Scientist: The target is acylphosphatase from Nitrososphaerota: MNARLIITGNVQGVGFRAFVRNRAIKNNITGWVKNLDDGSVEALLSGSQENLDKLIEITRRGTPWSKVSDVVVTYSEDQKEYSLFEIIS

The starting nanobody, numbered sequentially along its chain, is: QVQLVESGGGVVQPGRSLRLSCAASGFTIGSYLTGWYRQAPGKQRELVASIDADDDSTYYADSVKGRFTISRDNSKNTMYLQMNSLKPEDTAVYYCAKLKGDYYGEDDIVWGQGTQVTVSS

Modelled complex:
């Protein structure tokens, strides 16, 4: 199961992508995370729905260095699989 | 082993500029999230600017956006904060910090000793 996230707020330049990656690895989630040109962060998460929902909630809370204003989630059952979780450009 | 040393603070008049330097040792500054915090008397330490590892994505607090510029010179293992159009409310002790390249937790921040910036007429 896949979830695509658009994360807005003060989320670039503050280590947010590394935070998402490390929490994805801990929750057995593969996929990627990247900065968008508009200042938001995009992530694609692949895993069980239970683990996806857990990571999404962790992402909404953010970190002390960031401010998450919103997280827009789109679920899909796309079969594309990932072996790792990567920060991409 | 890991060490950060700030320099470049001082007393300046409003509207003037200062450039702070943060010399790093014990790690490669470009491989980690690093940044500048400041603490005014009686206030909590606040993040002013930061720069991400590898792609140089930056963050600025709204109060300094457009006036301050964070940068680094990897050949000198040094981070900078160019502070233009200084205001009295910028008066604080400025700290550089090694934040995270990989997420650890709040306790993994390494601080420098700080450098005083005073903006007054």
């Amino acid at each position: 199961m896949n979830a695509r996230l658009i994360i807005t707020g003060n989320v670039q330049g503050v280590g947010f992508r590394a935070f998402v990656r490390n929490r994805a690895i801990k929750n057995n989630i593969t996929g990627w995370v990247k900065n968008l040109d508009d200042g938001s962060v995009e992530a694609l998460l692949s895993g069980s729905q239970e683990n996806l929902d857990k990571l999404i909630e962790i992402t909404r809370r953010g970190t002390p260095w960031s401010k998450v204003s919103d997280v827009v989630v789109t679920y899909s059952e796309d079969q594309k699989e990932y072996s790792l979780f990567e920060i991409i450009s | 082993q890991v060490q950060l040393v700030e320099s470049g603070g001082g007393v300046v008049q409003p509207g003037r500029s200062l450039r702070l330097s943060c010399a790093a040792s014990g790690f490669t500054i470009g491989s980690y999230l690093t940044g500048w915090y400041r603490q005014a008397p009686g206030k909590q330490r606040e993040l002013v600017a930061s720069i991400d590892a590898d792609d140089d994505s930056t963050y600025y607090a709204d109060s300094v956006k457009g006036r301050f510029t964070i940068s680094r010179d990897n050949s000198k293992n040094t981070m900078y904060l160019q502070m233009n159009s200084l205001k009295p409310e910028d008066t604080a002790v400025y700290y550089c910090a090694k934040l995270k390249g990989d997420y650890y937790g709040e306790d993994d921040i390494v601080w420098g000793q700080g450098t005083q910036v005073t903006v007054s007429s």

Colleague: Every structure and binding effect here is a computer prediction, not a measurement.

Scientist: The first round is Asp54→Phe + Glu106→Asp, in the binder's CDR2 and CDR3 loops respectively. Neither original residue touches the target consistently. Does binding go up, down, or stay flat?

Colleague: Down, in the prediction, so the starting design remains the parent sequence. The variant can't be placed reliably on the target, leaving no contacts to explain the drop.

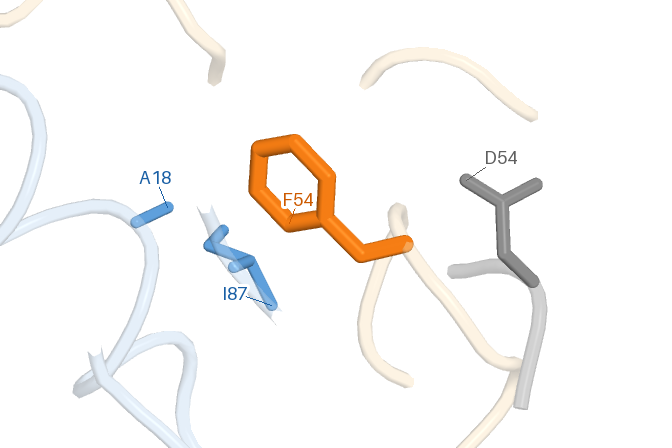
Asp54→Phe is shown with target Ala18 and Ile87, with the old side chain gray, the new one orange and the target's residues blue. In every panel, a dashed line is a polar contact in that particular model; a bond that most other predictions lack is treated as absent in the text.

Scientist: Leu99→Ser changes a CDR3 residue that rests against target Trp65. True or false: the variant and the parent sequence bind about equally?

Colleague: False; the variant is predicted to bind far better, and becomes the parent sequence. Ser99 still meets target Trp65, and now binder Leu33, Leu47 and Ser50 do too. The smaller side chain probably lets that large indole ring settle further into the binder's surface.

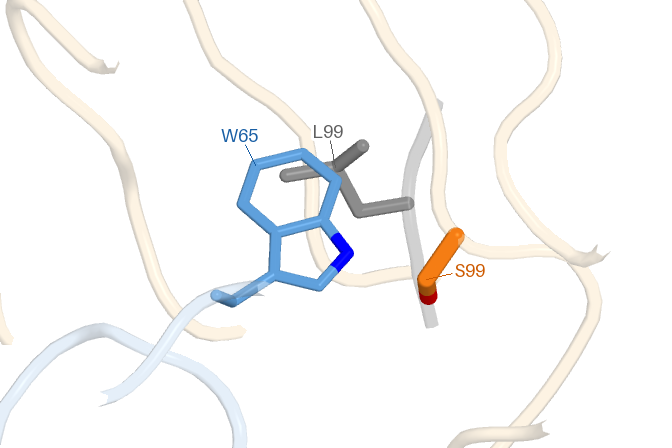
Leu99→Ser is shown with target Trp65.

Scientist: Ser50 in CDR2 lies against target Trp65 and hydrogen-bonds to the backbone of target Gly13. How would Ser50→Tyr change the interaction?

Colleague: It would be expected to weaken it greatly, and no dependable bound arrangement emerges. Serine offers a hydroxyl in very little space. Tyrosine carries its hydroxyl much farther out, on a ring that likely crowds the target.

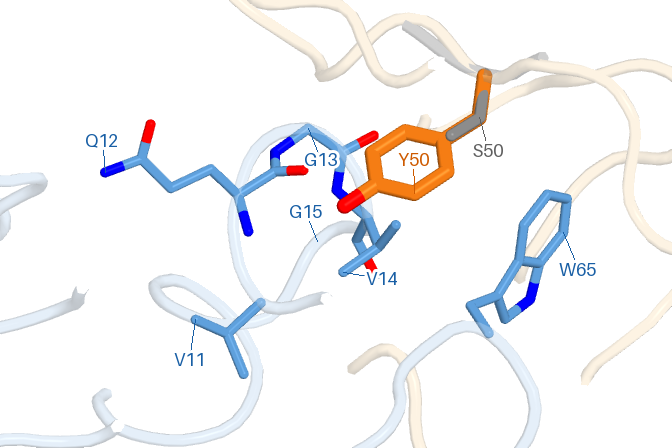
Ser50→Tyr is overlaid on the parent's pose, with target Gly13, Val14 and Trp65.

Scientist: Gly35 in CDR1 just grazes target Trp65, while binder Ser99 sits against it. Does Gly35→Trp + Ser99→Met bind less well than the parent sequence?

Colleague: Yes, far less well by the prediction, with no clear binding position. Both mutations add bulk near target Trp65 and may fill the space it needs, though their effects can't be separated.

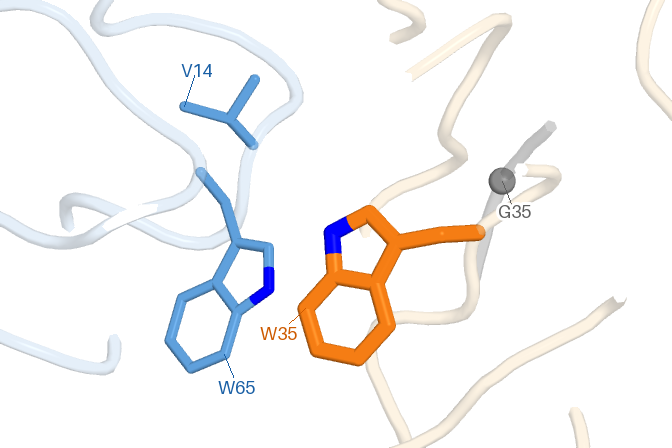
Gly35→Trp is shown with target Val14 and Trp65.

Scientist: Thr34, also in CDR1, has only a glancing contact with target Trp65. Up, down, or flat for Thr34→Trp?

Colleague: Predicted binding goes sharply down, and the binder's placement becomes uncertain. Since threonine contributes little direct contact, I suspect that tryptophan distorts this stretch of the binder and displaces its neighbors.

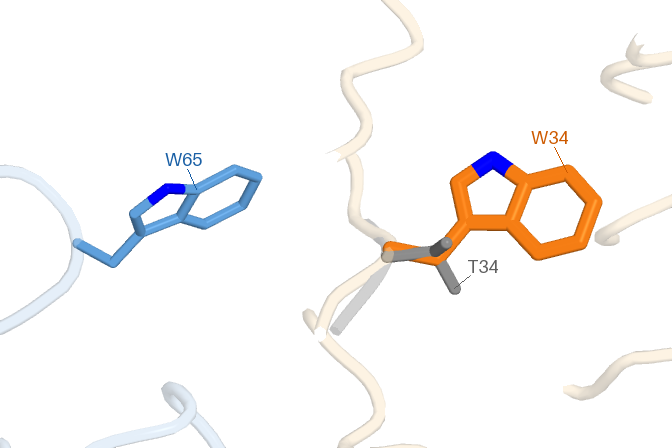
Thr34→Trp is shown with target Trp65.

Scientist: Take Leu33→Tyr + Asp108→Ile. Leu33 in CDR1 nestles against target Val14, Gly15 and Trp65, and Asp108 in CDR3 brushes target Pro64. Is it true that binding stays about equal?

Colleague: No, computed binding is much worse, with no trustworthy model of the complex. Tyrosine may be too large for leucine's niche between two target loops, but removing the aspartate could also matter.

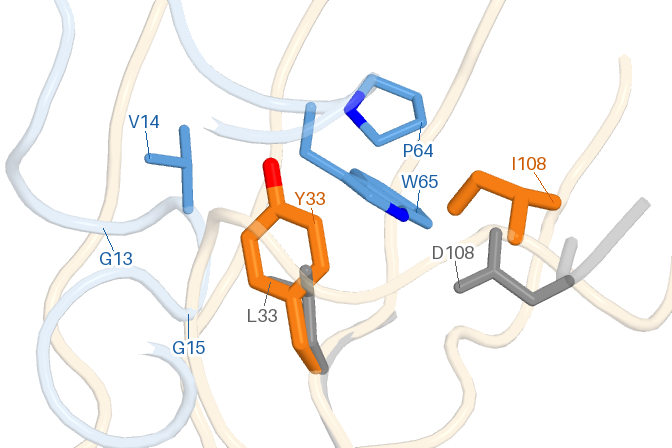
Leu33→Tyr + Asp108→Ile is overlaid on the parent's pose, with target Val14, Gly15, Pro64 and Trp65.

Scientist: Binder Leu33 and Ser99 both contact target Trp65, with the leucine also reaching target Val14 and Gly15. What would Leu33→Phe + Ser99→Arg do to the interaction?

Colleague: It would weaken it severely, according to the prediction, and the variant finds no convincing fit. Both side chains grow, and arginine brings a charge into largely nonpolar surroundings. Crowding around target Trp65 is plausible from either mutation.

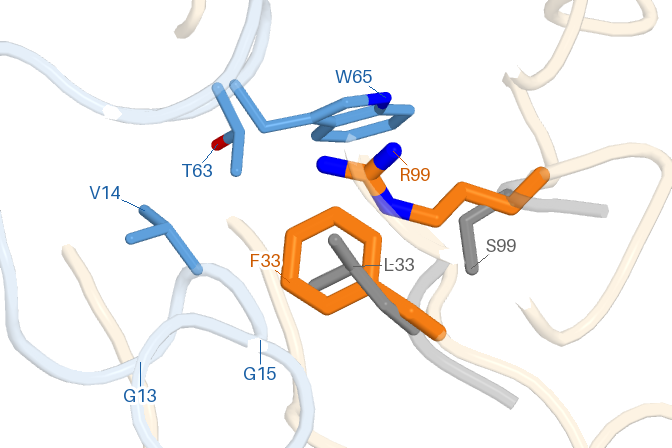
Leu33→Phe + Ser99→Arg is shown with target Val14, Gly15, Thr63 and Trp65.

Scientist: Tyr59 in CDR2 covers target Asn10, Gly13 and Val14, and Tyr103 in CDR3 leans on target Phe19. Does Tyr59→Leu + Tyr103→Trp bind less well?

Colleague: Yes, much less well as modelled. Leu59 keeps target Asn10 and Val14 but loses Gly13. Trp103 still meets target Phe19, and binder Tyr104 picks up target Arg23. Leucine may cover the target loop less well than a flat ring, or the larger tryptophan may shift CDR3.

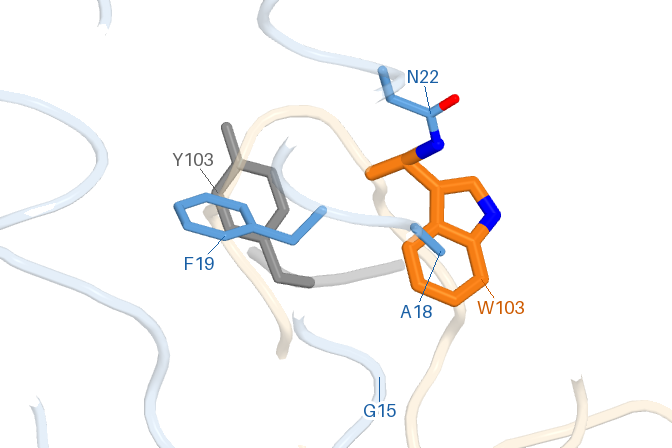
Tyr103→Trp is shown with target Gly15, Ala18, Phe19 and Asn22, with the old binder laid onto the new pose.

Scientist: Next is Thr34→Ala + Ser57→Tyr. Thr34 skims target Trp65, and Ser57 in CDR2 only lightly touches target Gly13, Arg17 and Asn35. Up, down, or flat?

Colleague: Up, in the prediction, so both mutations join Ser99 in the parent sequence. Ala34 still only skims target Trp65, while Tyr57 lies against target Gln12 and Asn35. Binder Asp52 gains a hydrogen bond to the backbone of target Gly13. Target Arg23 gains one to the backbone of binder Asp102, plus contact with binder Tyr104, although binder Ala97 leaves target Trp65. The tyrosine plausibly fills a gap that serine can't span, but the alanine may contribute too.

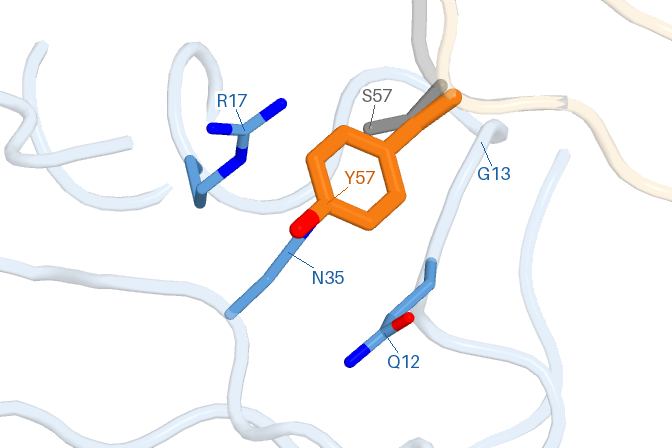
Ser57→Tyr is shown with target Gln12, Gly13, Arg17 and Asn35.

Scientist: Lys98 in CDR3 hardly reaches target Trp65. True or false: Lys98→Asp binds about as well as the new parent sequence?

Colleague: False; it is predicted to bind far worse, and its position on the target is unresolved. So faint a contact doesn't explain that. Reversing the charge at the base of CDR3 might disturb the loop's shape.

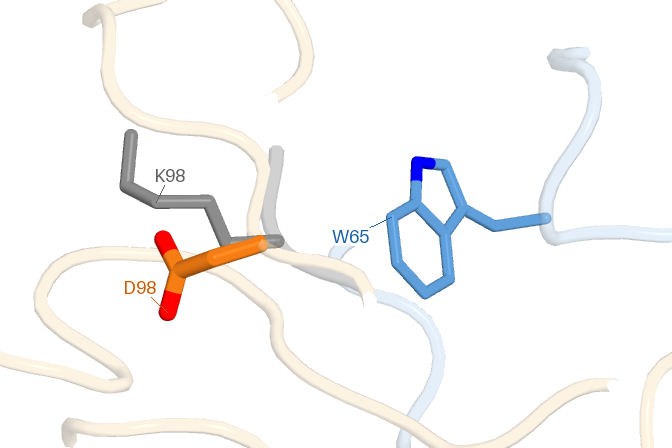
Lys98→Asp is overlaid on the parent's pose, with target Trp65.

Scientist: Ile109 in CDR3 presses against target Trp65. How would Ile109→Phe change the interaction?

Colleague: The modelled interaction weakens greatly. Phe109 still contacts target Trp65, and binder Tyr104 gains target Phe19. However, Trp65 loses its contact with binder Ser99 and a hydrogen bond with binder Asp108, and the bond from binder Asp102 to target Arg23 goes too. The rigid ring seems to disrupt a pocket that branched isoleucine fits.

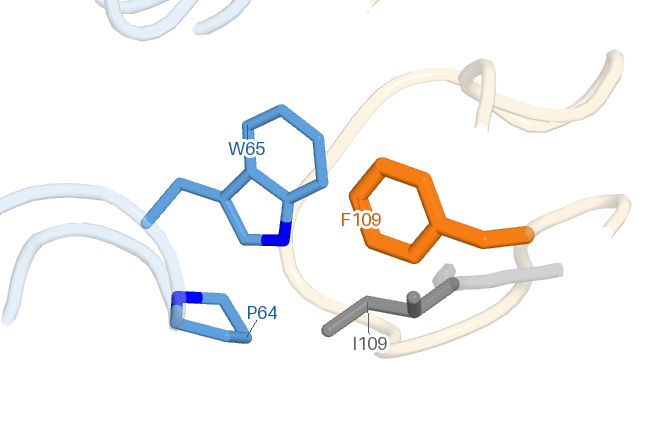
Ile109→Phe is shown with target Pro64 and Trp65.

Scientist: Binder Asp108 makes that hydrogen bond to target Trp65. Does Asp108→Glu bind less well than the parent sequence?

Colleague: Yes, the predicted loss is large. Glu108 has no lasting target contact. Binder Ser99, Asp102 and Tyr103 lose target Trp65, Arg23 and Ala18 respectively, while binder Tyr104 gains target Gly15 and Ala18. The charge is unchanged, so length likely matters: one extra methylene can carry a carboxylate out of hydrogen-bonding position.

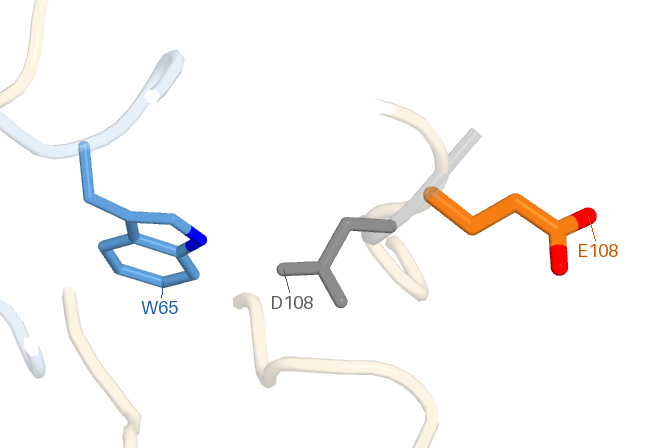
Asp108→Glu is shown with target Trp65.

Scientist: In the current parent sequence, Tyr103 lies across target Gly15, Ala18 and Phe19. Does Tyr103→Asp send binding up, down, or leave it flat?

Colleague: Down, as computed. Asp103 forms a salt bridge with target Arg23, but binder Asp102 loses its bond to that arginine, and binder Ser99 and Asp108 lose their hold on target Trp65. An ion pair apparently can't replace a ring covering the nonpolar patch on the target's helix.

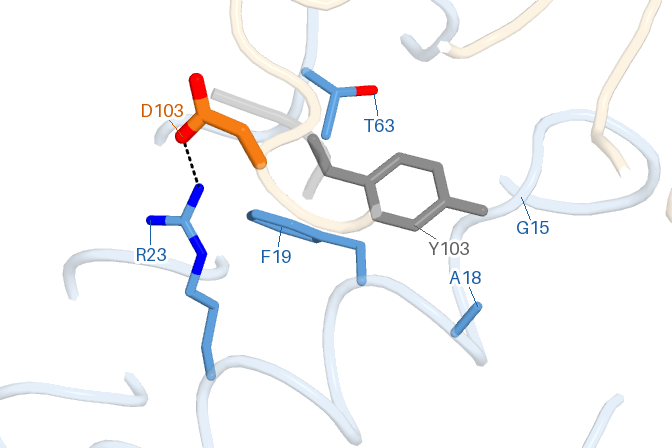
Tyr103→Asp is shown with target Gly15, Ala18, Phe19 and Arg23.

Scientist: Gly30→Tyr + Ala34→Thr changes two CDR1 residues. Gly30 has no regular target contact, and Ala34 grazes target Trp65. True or false: binding is about equal?

Colleague: True, about equal in the prediction, and the parent sequence stays. Tyr30 finds no steady partner, and Thr34 grazes the same tryptophan. Binder Tyr57 gains target Arg17, while binder Leu33 loses target Gly15. Restoring threonine appears to cost little, which hints that Tyr57 drives the earlier gain, though Tyr30 clouds the comparison.

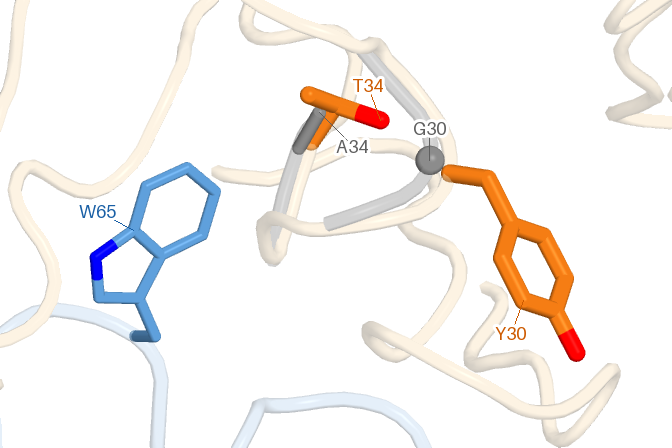
Gly30→Tyr + Ala34→Thr is shown with target Trp65.

Scientist: With Ala34 at the fringe of target Trp65 and Tyr103 over target Gly15, Ala18 and Phe19, how would the binder's interaction change with Ala34→Val + Tyr103→Arg?

Colleague: It is expected to become much weaker. Val34 stays marginal, and Arg103 makes no stable contact. Binder Tyr57, Ala97 and Tyr104 gain contacts, but binder Leu33 loses target Gly15, and binder Asp52 and Asp102 lose their bonds to target Gly13 and Arg23. Losing the ring is a likely cost, and arginine may be unwelcome near the target's positive Arg23. Valine's share is unknown.

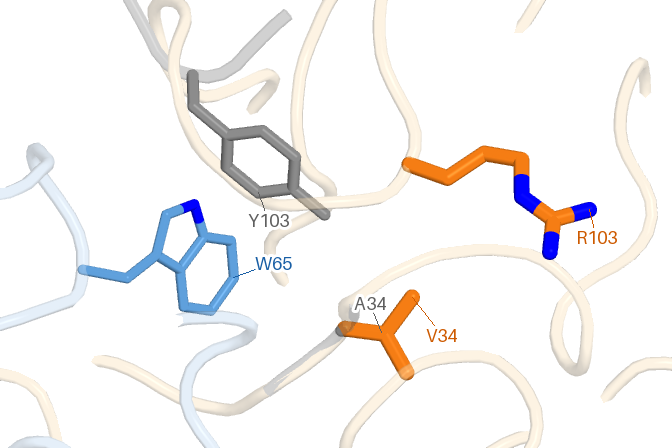
Ala34→Val + Tyr103→Arg is shown with target Trp65, with the old binder laid onto the new pose.

Scientist: Binder Tyr57 rests on target Gln12 and Asn35, and the backbone of binder Asp102 bonds to target Arg23. Does Tyr57→Ser + Asp102→Tyr bind less well?

Colleague: Yes, far less well in the model. Ser57 returns to faint contacts, and Tyr102 doesn't hold the target. Binder Asp52 loses its bond to target Gly13, and binder Tyr103 leaves target Ala18 and Phe19. Binder Tyr104 and Glu106 take those over, with Glu106 also forming a salt bridge to target Arg23. Both loops appear disturbed, so either mutation could be responsible.

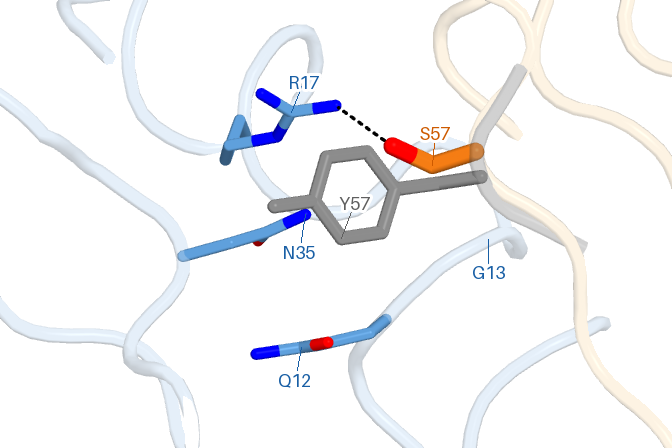
Tyr57→Ser is shown with target Gln12, Gly13, Arg17 and Asn35.

Scientist: Consider Ala34→Thr + Gly101→Ser. Ala34 brushes target Trp65, and Gly101 in CDR3 brushes target Asn22. Up, down, or flat?

Colleague: Predicted binding goes down. Thr34 keeps its light touch, while Ser101 has no consistent contact. Binder Tyr57 and Ala97 gain target Arg17 and Trp65 respectively, but binder Asp102 loses its backbone bond to target Arg23. Threonine seems tolerated alongside Tyr30, so I suspect the serine: glycine may permit a backbone turn that positions its neighbor.

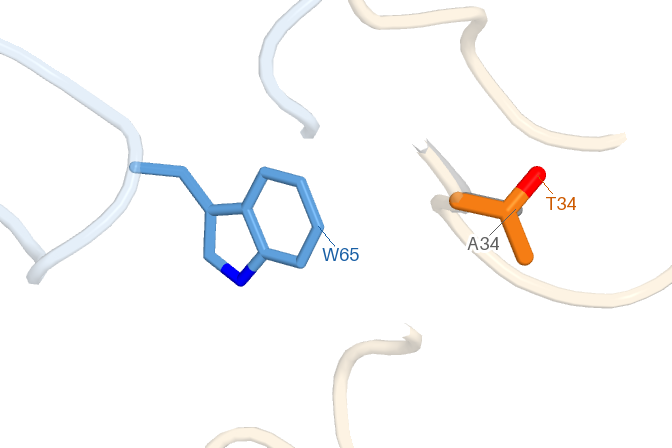
Ala34→Thr is shown with target Trp65.

Scientist: Asp52 in CDR2 hydrogen-bonds to the backbone of target Gly13 and Gly15 and forms a salt bridge with target Arg17. Binder Tyr103 covers target Gly15, Ala18 and Phe19. True or false: Asp52→Ser + Tyr103→Phe leaves binding about equal?

Colleague: False; computed binding is far worse. Ser52 scarcely reaches the two glycines, and Phe103 has no steady contact. Binder Asp102 and Asp108 lose their hydrogen bonds to the target, though binder Tyr57 gains target Arg17. A short, neutral serine probably can't replace the carboxylate's network, and the missing tyrosine hydroxyl may matter as well.

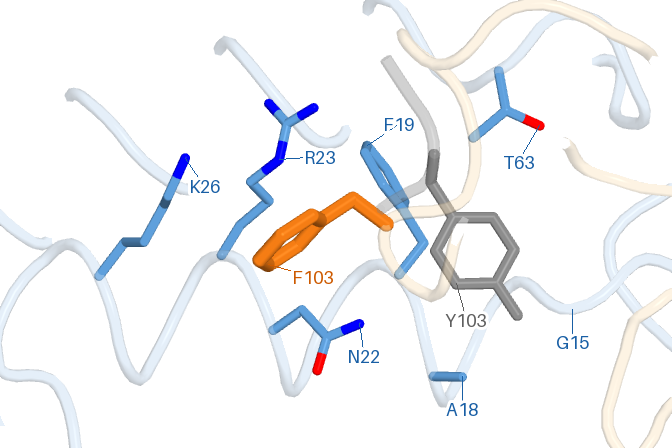
Tyr103→Phe is shown with target Gly15, Ala18, Phe19 and Arg23.

Scientist: Binder Leu33 contacts target Val14, Gly15 and Trp65, and binder Tyr103 contacts target Gly15, Ala18 and Phe19. How would Leu33→Asn + Tyr103→Asp change the interaction?

Colleague: It would be predicted to weaken it greatly, with no reliable bound structure. Both mutations put small polar groups against mostly nonpolar surfaces, where they would likely give up water for little return.

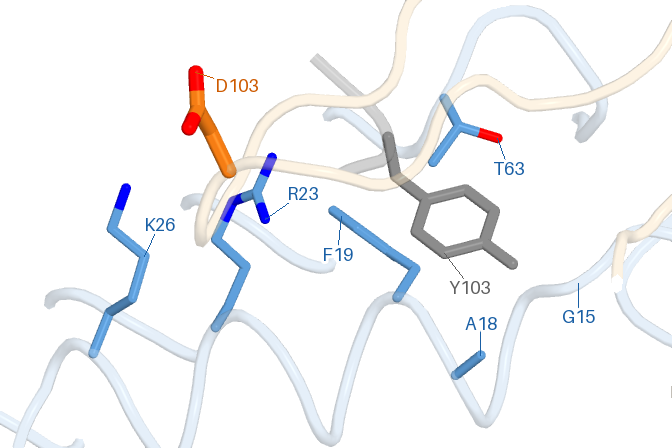
Tyr103→Asp is overlaid on the parent's pose, with target Gly15, Ala18, Phe19 and Arg23.

Scientist: Which design comes out best overall?

Colleague: The one carrying Thr34→Ala + Ser57→Tyr + Leu99→Ser. Its interface is modelled with confidence, and it is predicted to bind far better than the starting design. Its sequence is: QVQLVESGGGVVQPGRSLRLSCAASGFTIGSYLAGWYRQAPGKQRELVASIDADDDYTYYADSVKGRFTISRDNSKNTMYLQMNSLKPEDTAVYYCAKSKGDYYGEDDIVWGQGTQVTVSS

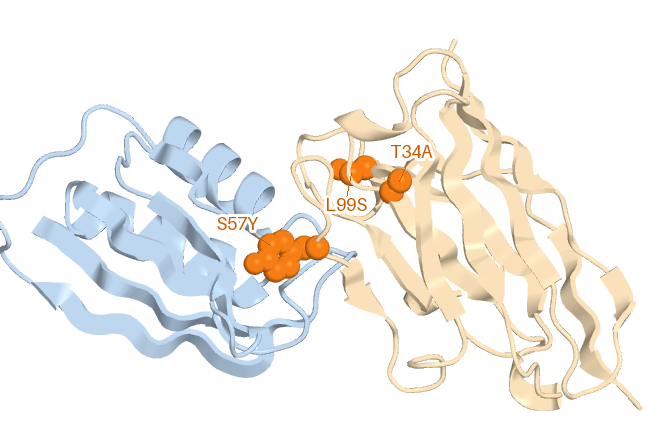
The whole final complex is shown with the target pale blue, the binder pale orange, and binder Ala34, Tyr57 and Ser99 as orange spheres.

Scientist: What does this target want from a binder?

Colleague: The predictions favor a pocket with room for target Trp65, lined by binder Leu33, Tyr37, Leu47, Ser50 and Ile109. A small serine suits binder position 99, and the short Asp108 supplies a hydrogen bond.

Along the target loop from Asn10 to Gly15, they favor compact hydrogen-bonding partners for the backbone, binder Ser50 and Asp52, flanked by the rings of binder Tyr57 and Tyr59. Binder Asp52 and Asp55 offer negative charge to target Arg17. On the target's helix, they favor binder Tyr103 over target Ala18 and Phe19, with binder Asp102 and Tyr104 engaging target Arg23, and Tyr104 also bonding to target Lys26.

They argue against extra bulk around target Trp65 and against replacing binder Tyr103 with a charged residue. They also favor keeping binder position 34 small and retaining Lys98 and probably Gly101, which hardly touch the target but may shape the loops that do.